Mutating a nanobody against a BrnT family toxin

The target is a bacterial BrnT family toxin: MEFEWDESKRTTNIAKHGLDFLDVWEAFHNLLLVRKDTRKEYGEDRWQGIGMIEDQIVVVVFTVRSSDKVRIISLRKANKHERQGYERFRNEKENLKNPVEPNPEDERS

The starting nanobody, numbered sequentially along its chain: EVQLVESGGGLVQAGGSLRLSCVASGIDISDYGLAWYRQPPGNERDWVATIVGELTDYADSVKGRFTVSRDNAKNTLYLQMNSLEPEDTATYYCWDSESNIWGQGTLVTVSS

All structures and binding outcomes here were predicted by computer, and none was measured.

The first design was Ser30Gly in CDR1, where the serine only grazed the target's Lys36 and Trp47. Predicted affinity was essentially unchanged, so the starting sequence remained the current lead. Glycine grazed the same residues, suggesting that the hydroxyl contributed little.

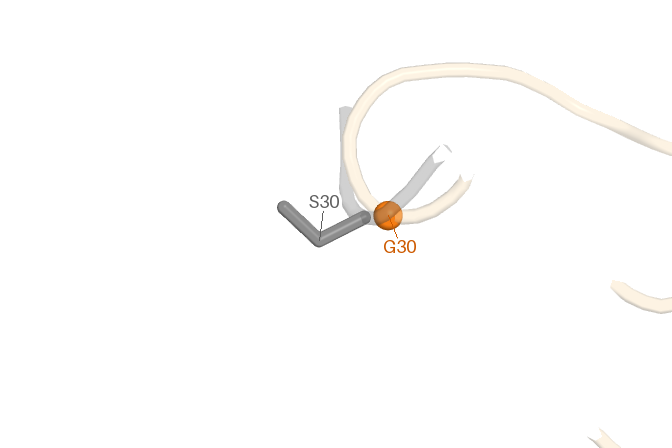
Ser30Gly, with no target residue near enough to draw; close-ups show the old side chain in gray, the new one in orange and target residues in blue. These views use one predicted model apiece and draw its polar contacts as dashes; the text goes by what most predictions agree on, which may be fewer bonds.

Ser97Gly changed a CDR3 serine that lay against the target's Leu32 and Val34 and hydrogen bonded to the backbone of Leu33 and Val34. Computed binding went up, and this became the current lead. Glycine kept only a faint contact with Leu33, so the contacts do not explain the gain.

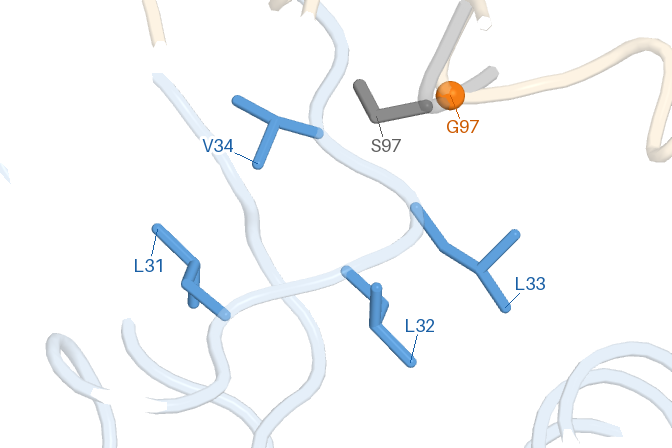
Ser97Gly beside target residues Leu31, Leu32, Leu33 and Val34.

Asp31Ser+Gly97Ile changed that glycine along with a CDR1 aspartate that held the target's Lys36 through a salt bridge and a backbone hydrogen bond. The result was a much poorer predicted binder, with no reliable bound structure. Losing the charge pair could have been responsible, as could forcing a branched side chain against the target's strand.

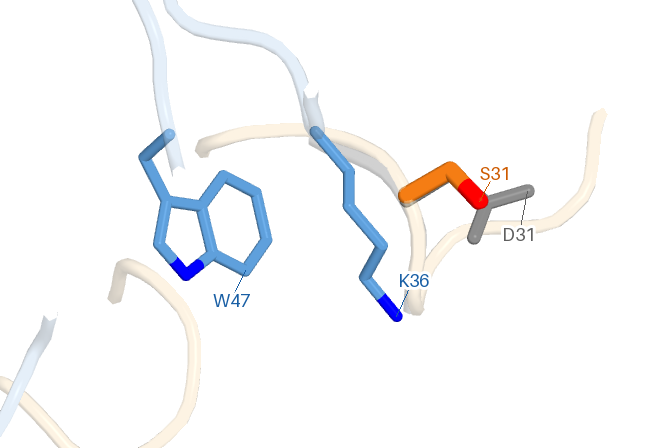
Asp31Ser with the target's Lys36 and Trp47.

In Tyr32Met+Asn100Gln, the CDR1 tyrosine had rested on the target's Arg35, while the CDR3 asparagine had brushed Arg88, Phe89 and Glu92. Predicted affinity decreased. Gln100 gained a hydrogen bond to Arg88, but Met32 left Arg35 and only skimmed the target's Trp47, and the binder's Trp95 lost contact with target Leu32. Aromatic rings pair well with arginine, so losing one may have outweighed the new bond.

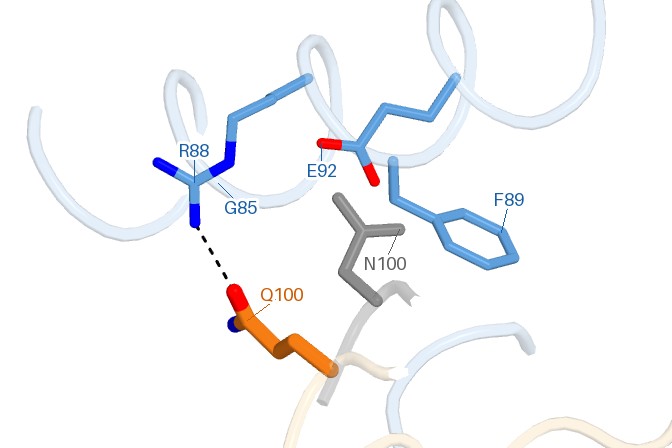
Asn100Gln with the target's Gly85, Arg88, Phe89 and Glu92.

Leu55Ser+Asp57Ser altered CDR2, where the leucine nestled among the target's Met1, Val64, Asp68 and Val70, and the aspartate also touched Met1. Computed binding went down sharply, and the complex could not be modelled with confidence. A small polar serine probably could not replace leucine in that mostly greasy patch, though both mutations may have mattered.

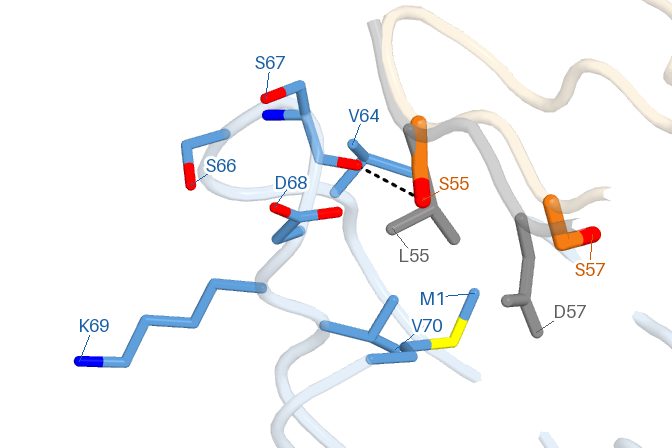
Leu55Ser+Asp57Ser near target residues including Met1, Val64, Asp68 and Val70.

Leu55Tyr+Asn100Gly put a larger residue in the same patch and removed the asparagine side chain near the target's Arg88, Phe89 and Glu92. This pair was expected to reduce affinity greatly. Tyr55 kept Met1, Val64 and Val70 and reached the target's Phe28, but lost Asp68, while Gly100 only grazed Glu92. The binder's Asp57 and Trp95 also lost target Met1 and Leu32, respectively, hinting that the ring disturbed the surrounding fit.

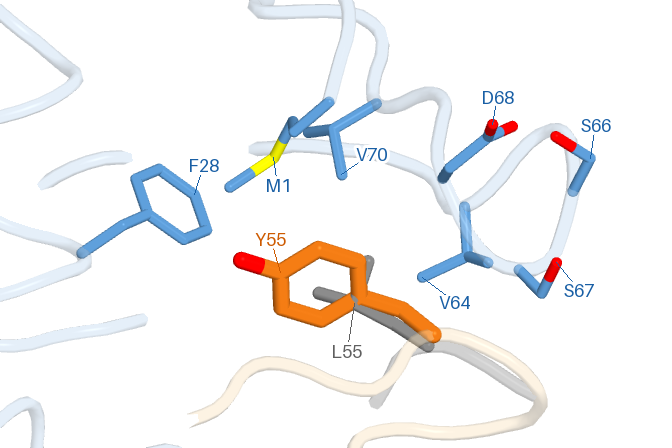
Leu55Tyr with target residues including Met1, Phe28, Val64 and Val70.

Val52Trp+Trp95Asp replaced two hydrophobic contacts, the CDR2 valine against the target's Val34, Trp47 and Phe62, and the CDR3 tryptophan against its Leu32 and Phe89. Predicted affinity decreased steeply, and no trustworthy binding mode emerged. Tryptophan may have been too large for the valine's site, and aspartate was a poor chemical match for leucine and phenylalanine.

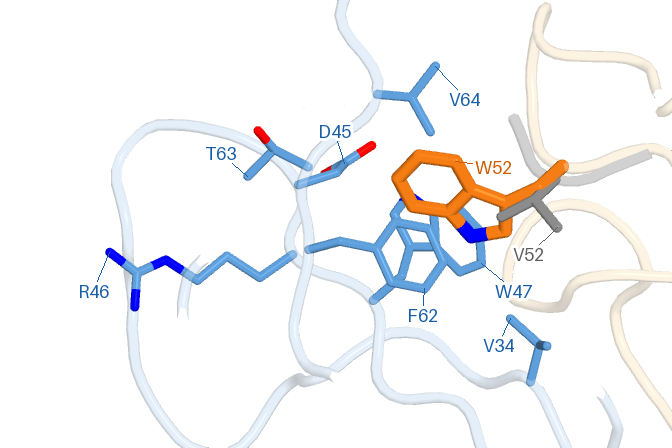
Val52Trp laid onto the earlier design's pose, near target residues including Val34, Trp47 and Phe62.

Asp57Arg+Glu98Trp changed the aspartate touching the target's Met1 and a CDR3 glutamate that formed a salt bridge with its Arg35. This was a better predicted binder and became the current lead. Arg57 kept Met1 and hydrogen bonded to the backbone of target Phe28, while Trp98 spread across the target's Leu33, Val34, Arg35, Gln48 and Ile50. Elsewhere, the binder's Asn100 gained a hydrogen bond to target Glu92, and its Trp95 lost target Leu32. Covering that much strand surface plausibly repaid the lost salt bridge, although either mutation could have driven the gain.

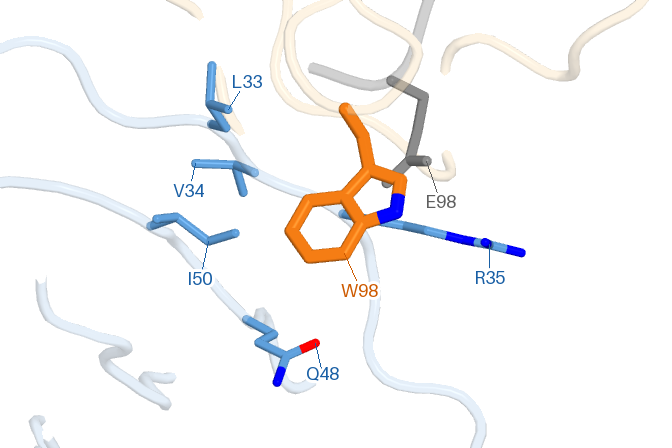
Glu98Trp with the target's Leu33, Val34, Arg35, Gln48 and Ile50.

Val52Ile+Gly97Ser enlarged the valine on the target's Val34, Trp47 and Phe62, and restored serine where glycine had skimmed its Leu33. Predicted affinity increased, and both were carried forward. Ile52 met the same three residues, perhaps filling the space better with its extra carbon. Ser97 lay against Leu33 and hydrogen bonded to the Val34 backbone. Since glycine had been favored earlier, serine may have helped only in this new setting, or simply been tolerated.

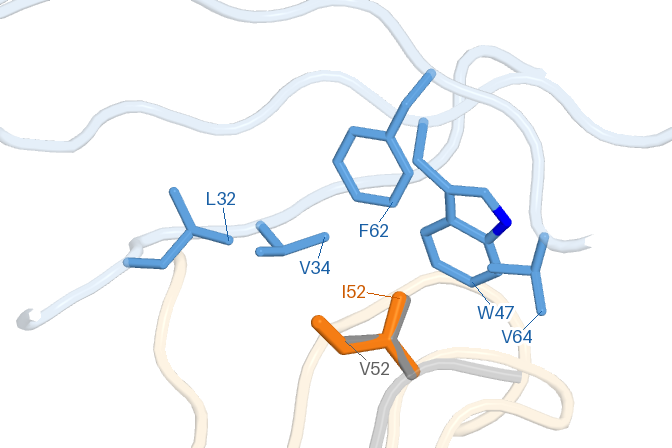
Val52Ile with target residues including Val34, Trp47 and Phe62.

Tyr32Trp+Ile52Tyr enlarged both the ring on the target's Arg35 and the isoleucine on its Val34, Trp47 and Phe62. Computed binding went down a long way. Trp32 stayed on Arg35, whereas Tyr52 kept Val34 and Phe62 but traded Trp47 for the target's Leu32. That shift suggested a poor fit for a ring at 52, without excluding a cost from Trp32.

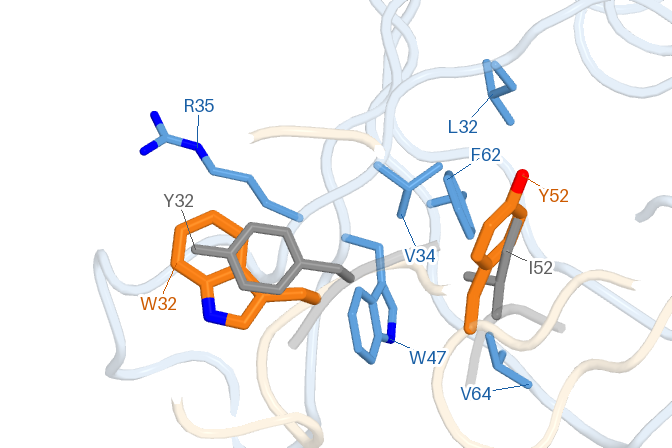
Tyr32Trp+Ile52Tyr with target residues including Leu32, Val34, Arg35, Trp47 and Phe62.

Ile29Val+Glu54Ser involved a CDR1 isoleucine with no lasting target contact and a CDR2 glutamate loosely bordering the target's Val64, Arg65, Ser66 and Ser67. Computed binding held about level, and the current lead stayed. Val29 likewise made no steady contact, and Ser54 brushed the same stretch apart from Arg65. Both positions appeared peripheral.

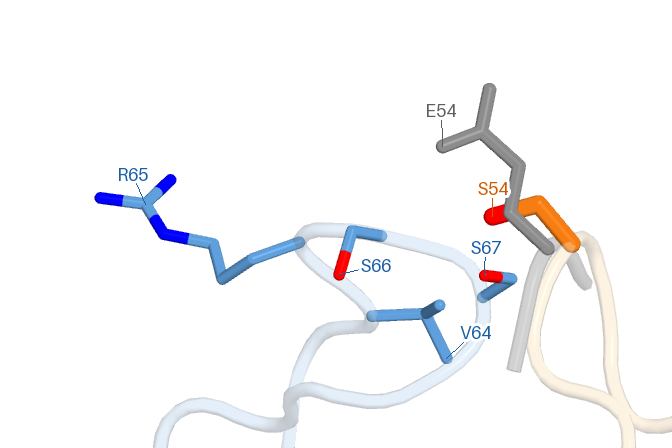
Glu54Ser beside the target's Val64, Arg65, Ser66 and Ser67.

Leu55Tyr+Trp98Arg changed the leucine among the target's Met1, Val64, Asp68 and Val70, and the tryptophan covering its Leu33, Val34, Arg35 and Ile50. It was a far poorer predicted binder, without a dependable pose. Tyr55 had already featured in one large drop, and Arg98 would have brought positive charge next to Arg35, so either could have been the cause.

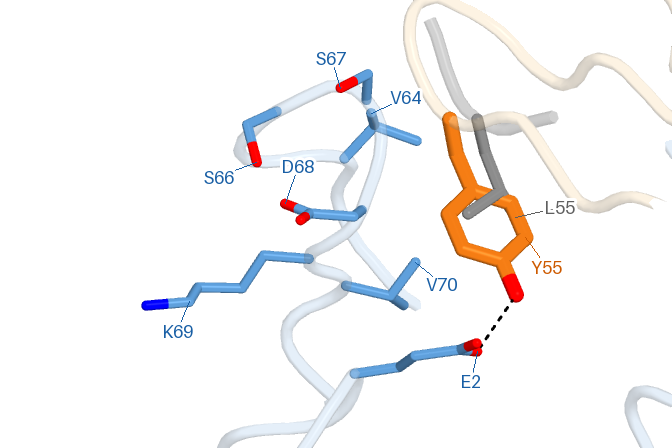
Leu55Tyr near target residues including Val64, Asp68 and Val70.

Ile29Val+Arg57Tyr paired the noncontacting CDR1 position with the CDR2 arginine, which in the current lead simply lay against the target's Met1. The combination was expected to enhance affinity and took over as the current lead. Val29 still had no steady contact. Tyr57 pressed against both Met1 and the target's helical Phe28, and hydrogen bonded to the Phe28 backbone. A ring with a hydroxyl suits that mix of partners, making tyrosine the likelier contributor, though it was not tested alone.

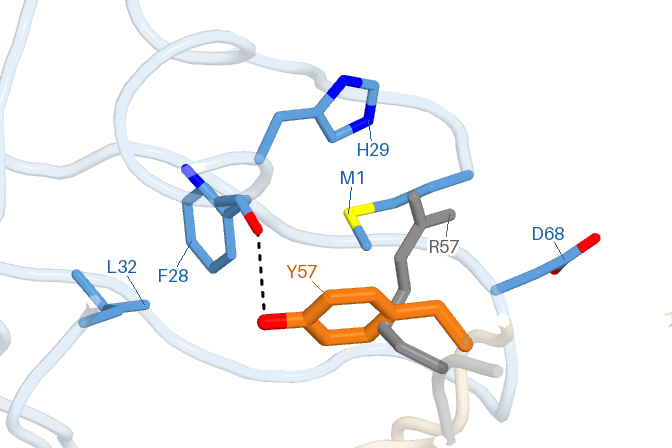
Arg57Tyr with the target's Met1, Phe28, His29, Leu32 and Asp68.

Ser30Tyr+Thr56Tyr replaced the serine grazing the target's Lys36 and Trp47, and a CDR2 threonine that shared a backbone hydrogen bond with its Ser67. Predicted affinity scarcely moved, and neither mutation was kept. Tyr30 lay against Lys36, Trp47 and the target's Asp45, hydrogen bonding to the last, while Tyr56 kept the backbone bond and leaned on Ser67. These extra contacts may have been worth little, or a gain at one site may have offset a loss at the other.

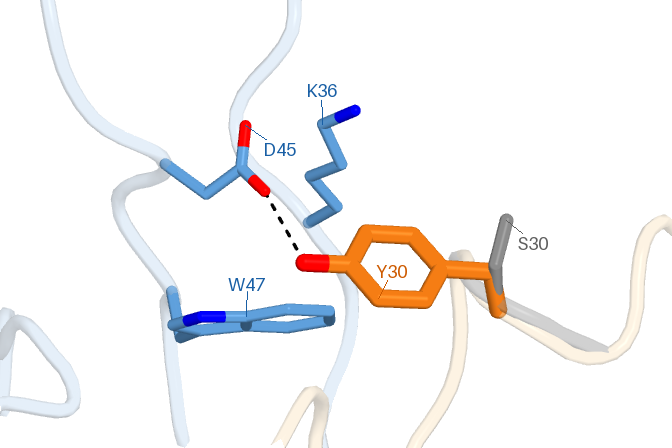
Ser30Tyr with the target's Lys36, Asp45 and Trp47.

Glu54Thr+Leu55Asn changed the glutamate skirting the target's Val64, Ser66 and Ser67, plus the leucine in its Met1, Val64, Asp68 and Val70 patch. Predicted affinity decreased drastically, leaving no convincing model of the complex. Position 54 had tolerated serine, so the polar asparagine at 55 was the stronger suspect.

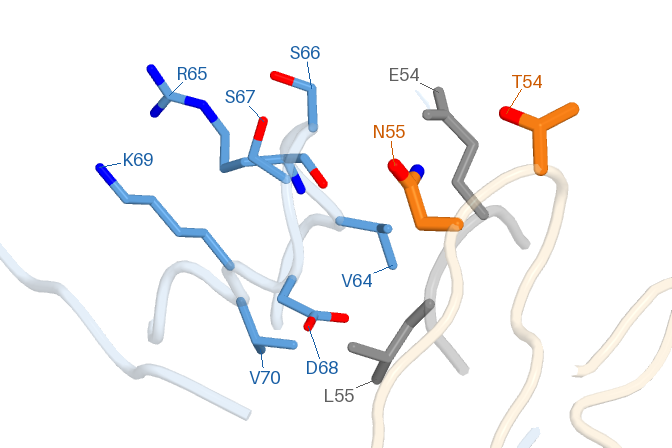
Glu54Thr+Leu55Asn near target residues including Val64, Ser66, Ser67, Asp68 and Val70.

Thr56Trp alone replaced the threonine whose backbone bonded to the target's Ser67. Computed binding went down. The bond survived and the indole rested on Ser67, so the contacts gave no clear reason. A small polar loop residue may offer too little surface to repay such bulk.

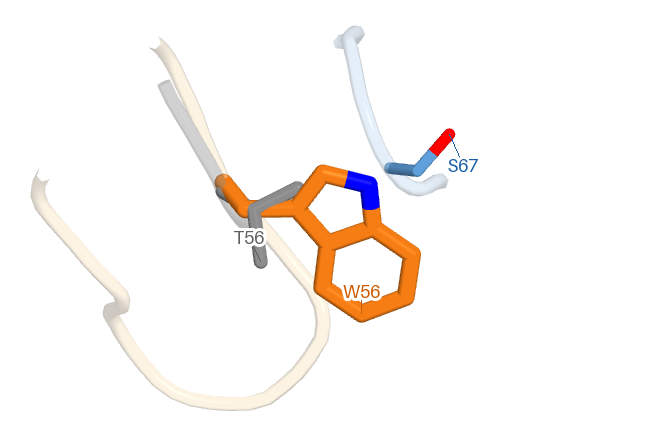
Thr56Trp beside the target's Ser67.

Tyr32Met+Ile52Leu removed the ring on the target's Arg35 and reshaped the side chain on its Val34, Trp47 and Phe62. These mutations were expected to reduce affinity severely. Leu52 kept all three partners, but Met32 again left Arg35 and only skimmed Trp47. The binder's Gly33 lost its backbone hydrogen bond to Val34, and its Ser97 lost contact with target Leu33, although its framework Trp102 reached target Leu96. The pairing along the target's strand seemed to have loosened, through either mutation or both.

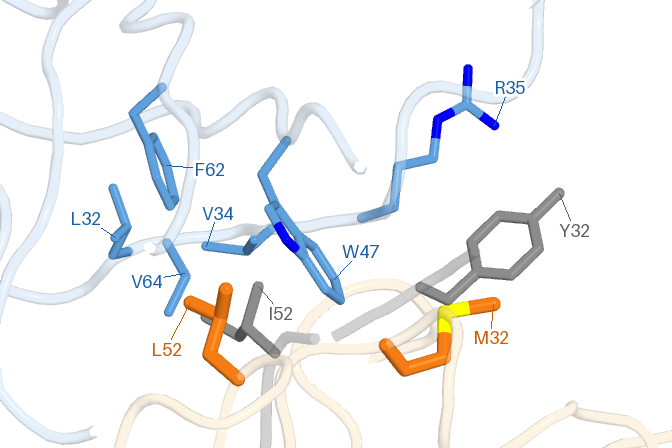
Tyr32Met+Ile52Leu with target residues including Val34, Arg35, Trp47 and Phe62.

Trp98Phe shrank the ring spanning the target's Leu33, Val34, Arg35 and Ile50. This single mutation gave a much poorer predicted binder. Phenylalanine retained only Arg35, which suggested that the larger indole was needed to reach the hydrophobic residues around it.

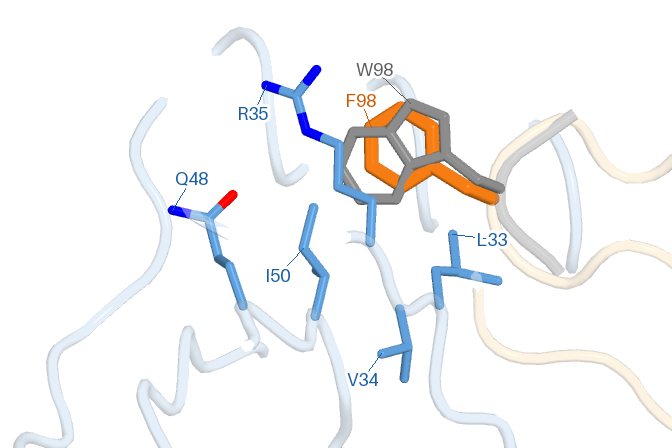
Trp98Phe with the target's Leu33, Val34, Arg35, Gln48 and Ile50.

The best design overall was the one produced by Ile29Val+Arg57Tyr. It was a far better predicted binder than the start, had a confidently modelled interface, and carried Ile29Val+Val52Ile+Asp57Tyr+Glu98Trp, with position 97 back at serine.

Its sequence: EVQLVESGGGLVQAGGSLRLSCVASGIDVSDYGLAWYRQPPGNERDWVATIIGELTYYADSVKGRFTVSRDNAKNTLYLQMNSLEPEDTATYYCWDSWSNIWGQGTLVTVSS

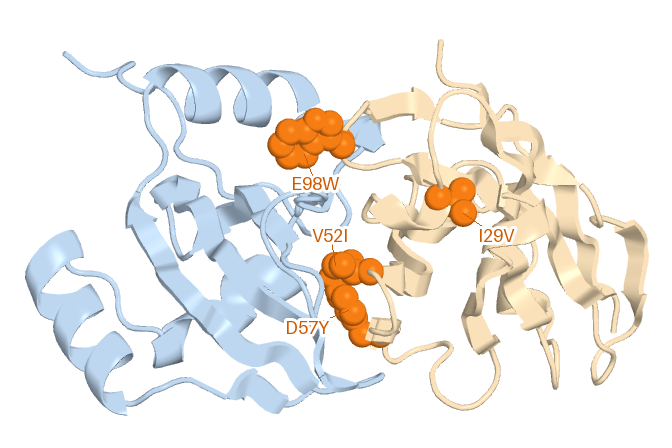
The final complex, with the target in pale blue, the binder in pale orange and side chains that differ from the start as orange spheres.

Against this target, the predictions favored a binder that gripped the Leu33 to Lys36 strand and covered the hydrophobic surfaces nearby. Binder Asp31 and Gly33 paired with that strand's backbone, with Asp31 also matching the charge of Lys36 and Tyr32 resting on Arg35. In CDR3, the clearest preference was tryptophan at 98, supported by a small residue at 97 and by Trp95 on target Leu31 and Leu33. In CDR2, the favored residues were isoleucine at 52 for the target's Val34, Trp47 and Phe62, leucine at 55 for its Met1, Val64 and Val70, and tyrosine at 57 for its Met1 and Phe28.

The predictions argued against phenylalanine at 98 and tryptophan at 56. On the weaker evidence of paired mutations, they also disfavored rings or leucine at 52, polar or aromatic residues at 55, methionine at 32, aspartate at 95, isoleucine at 97 and arginine at 98. Binder positions 29, 30 and 54 looked more forgiving, and extra contacts alone did not guarantee higher predicted affinity.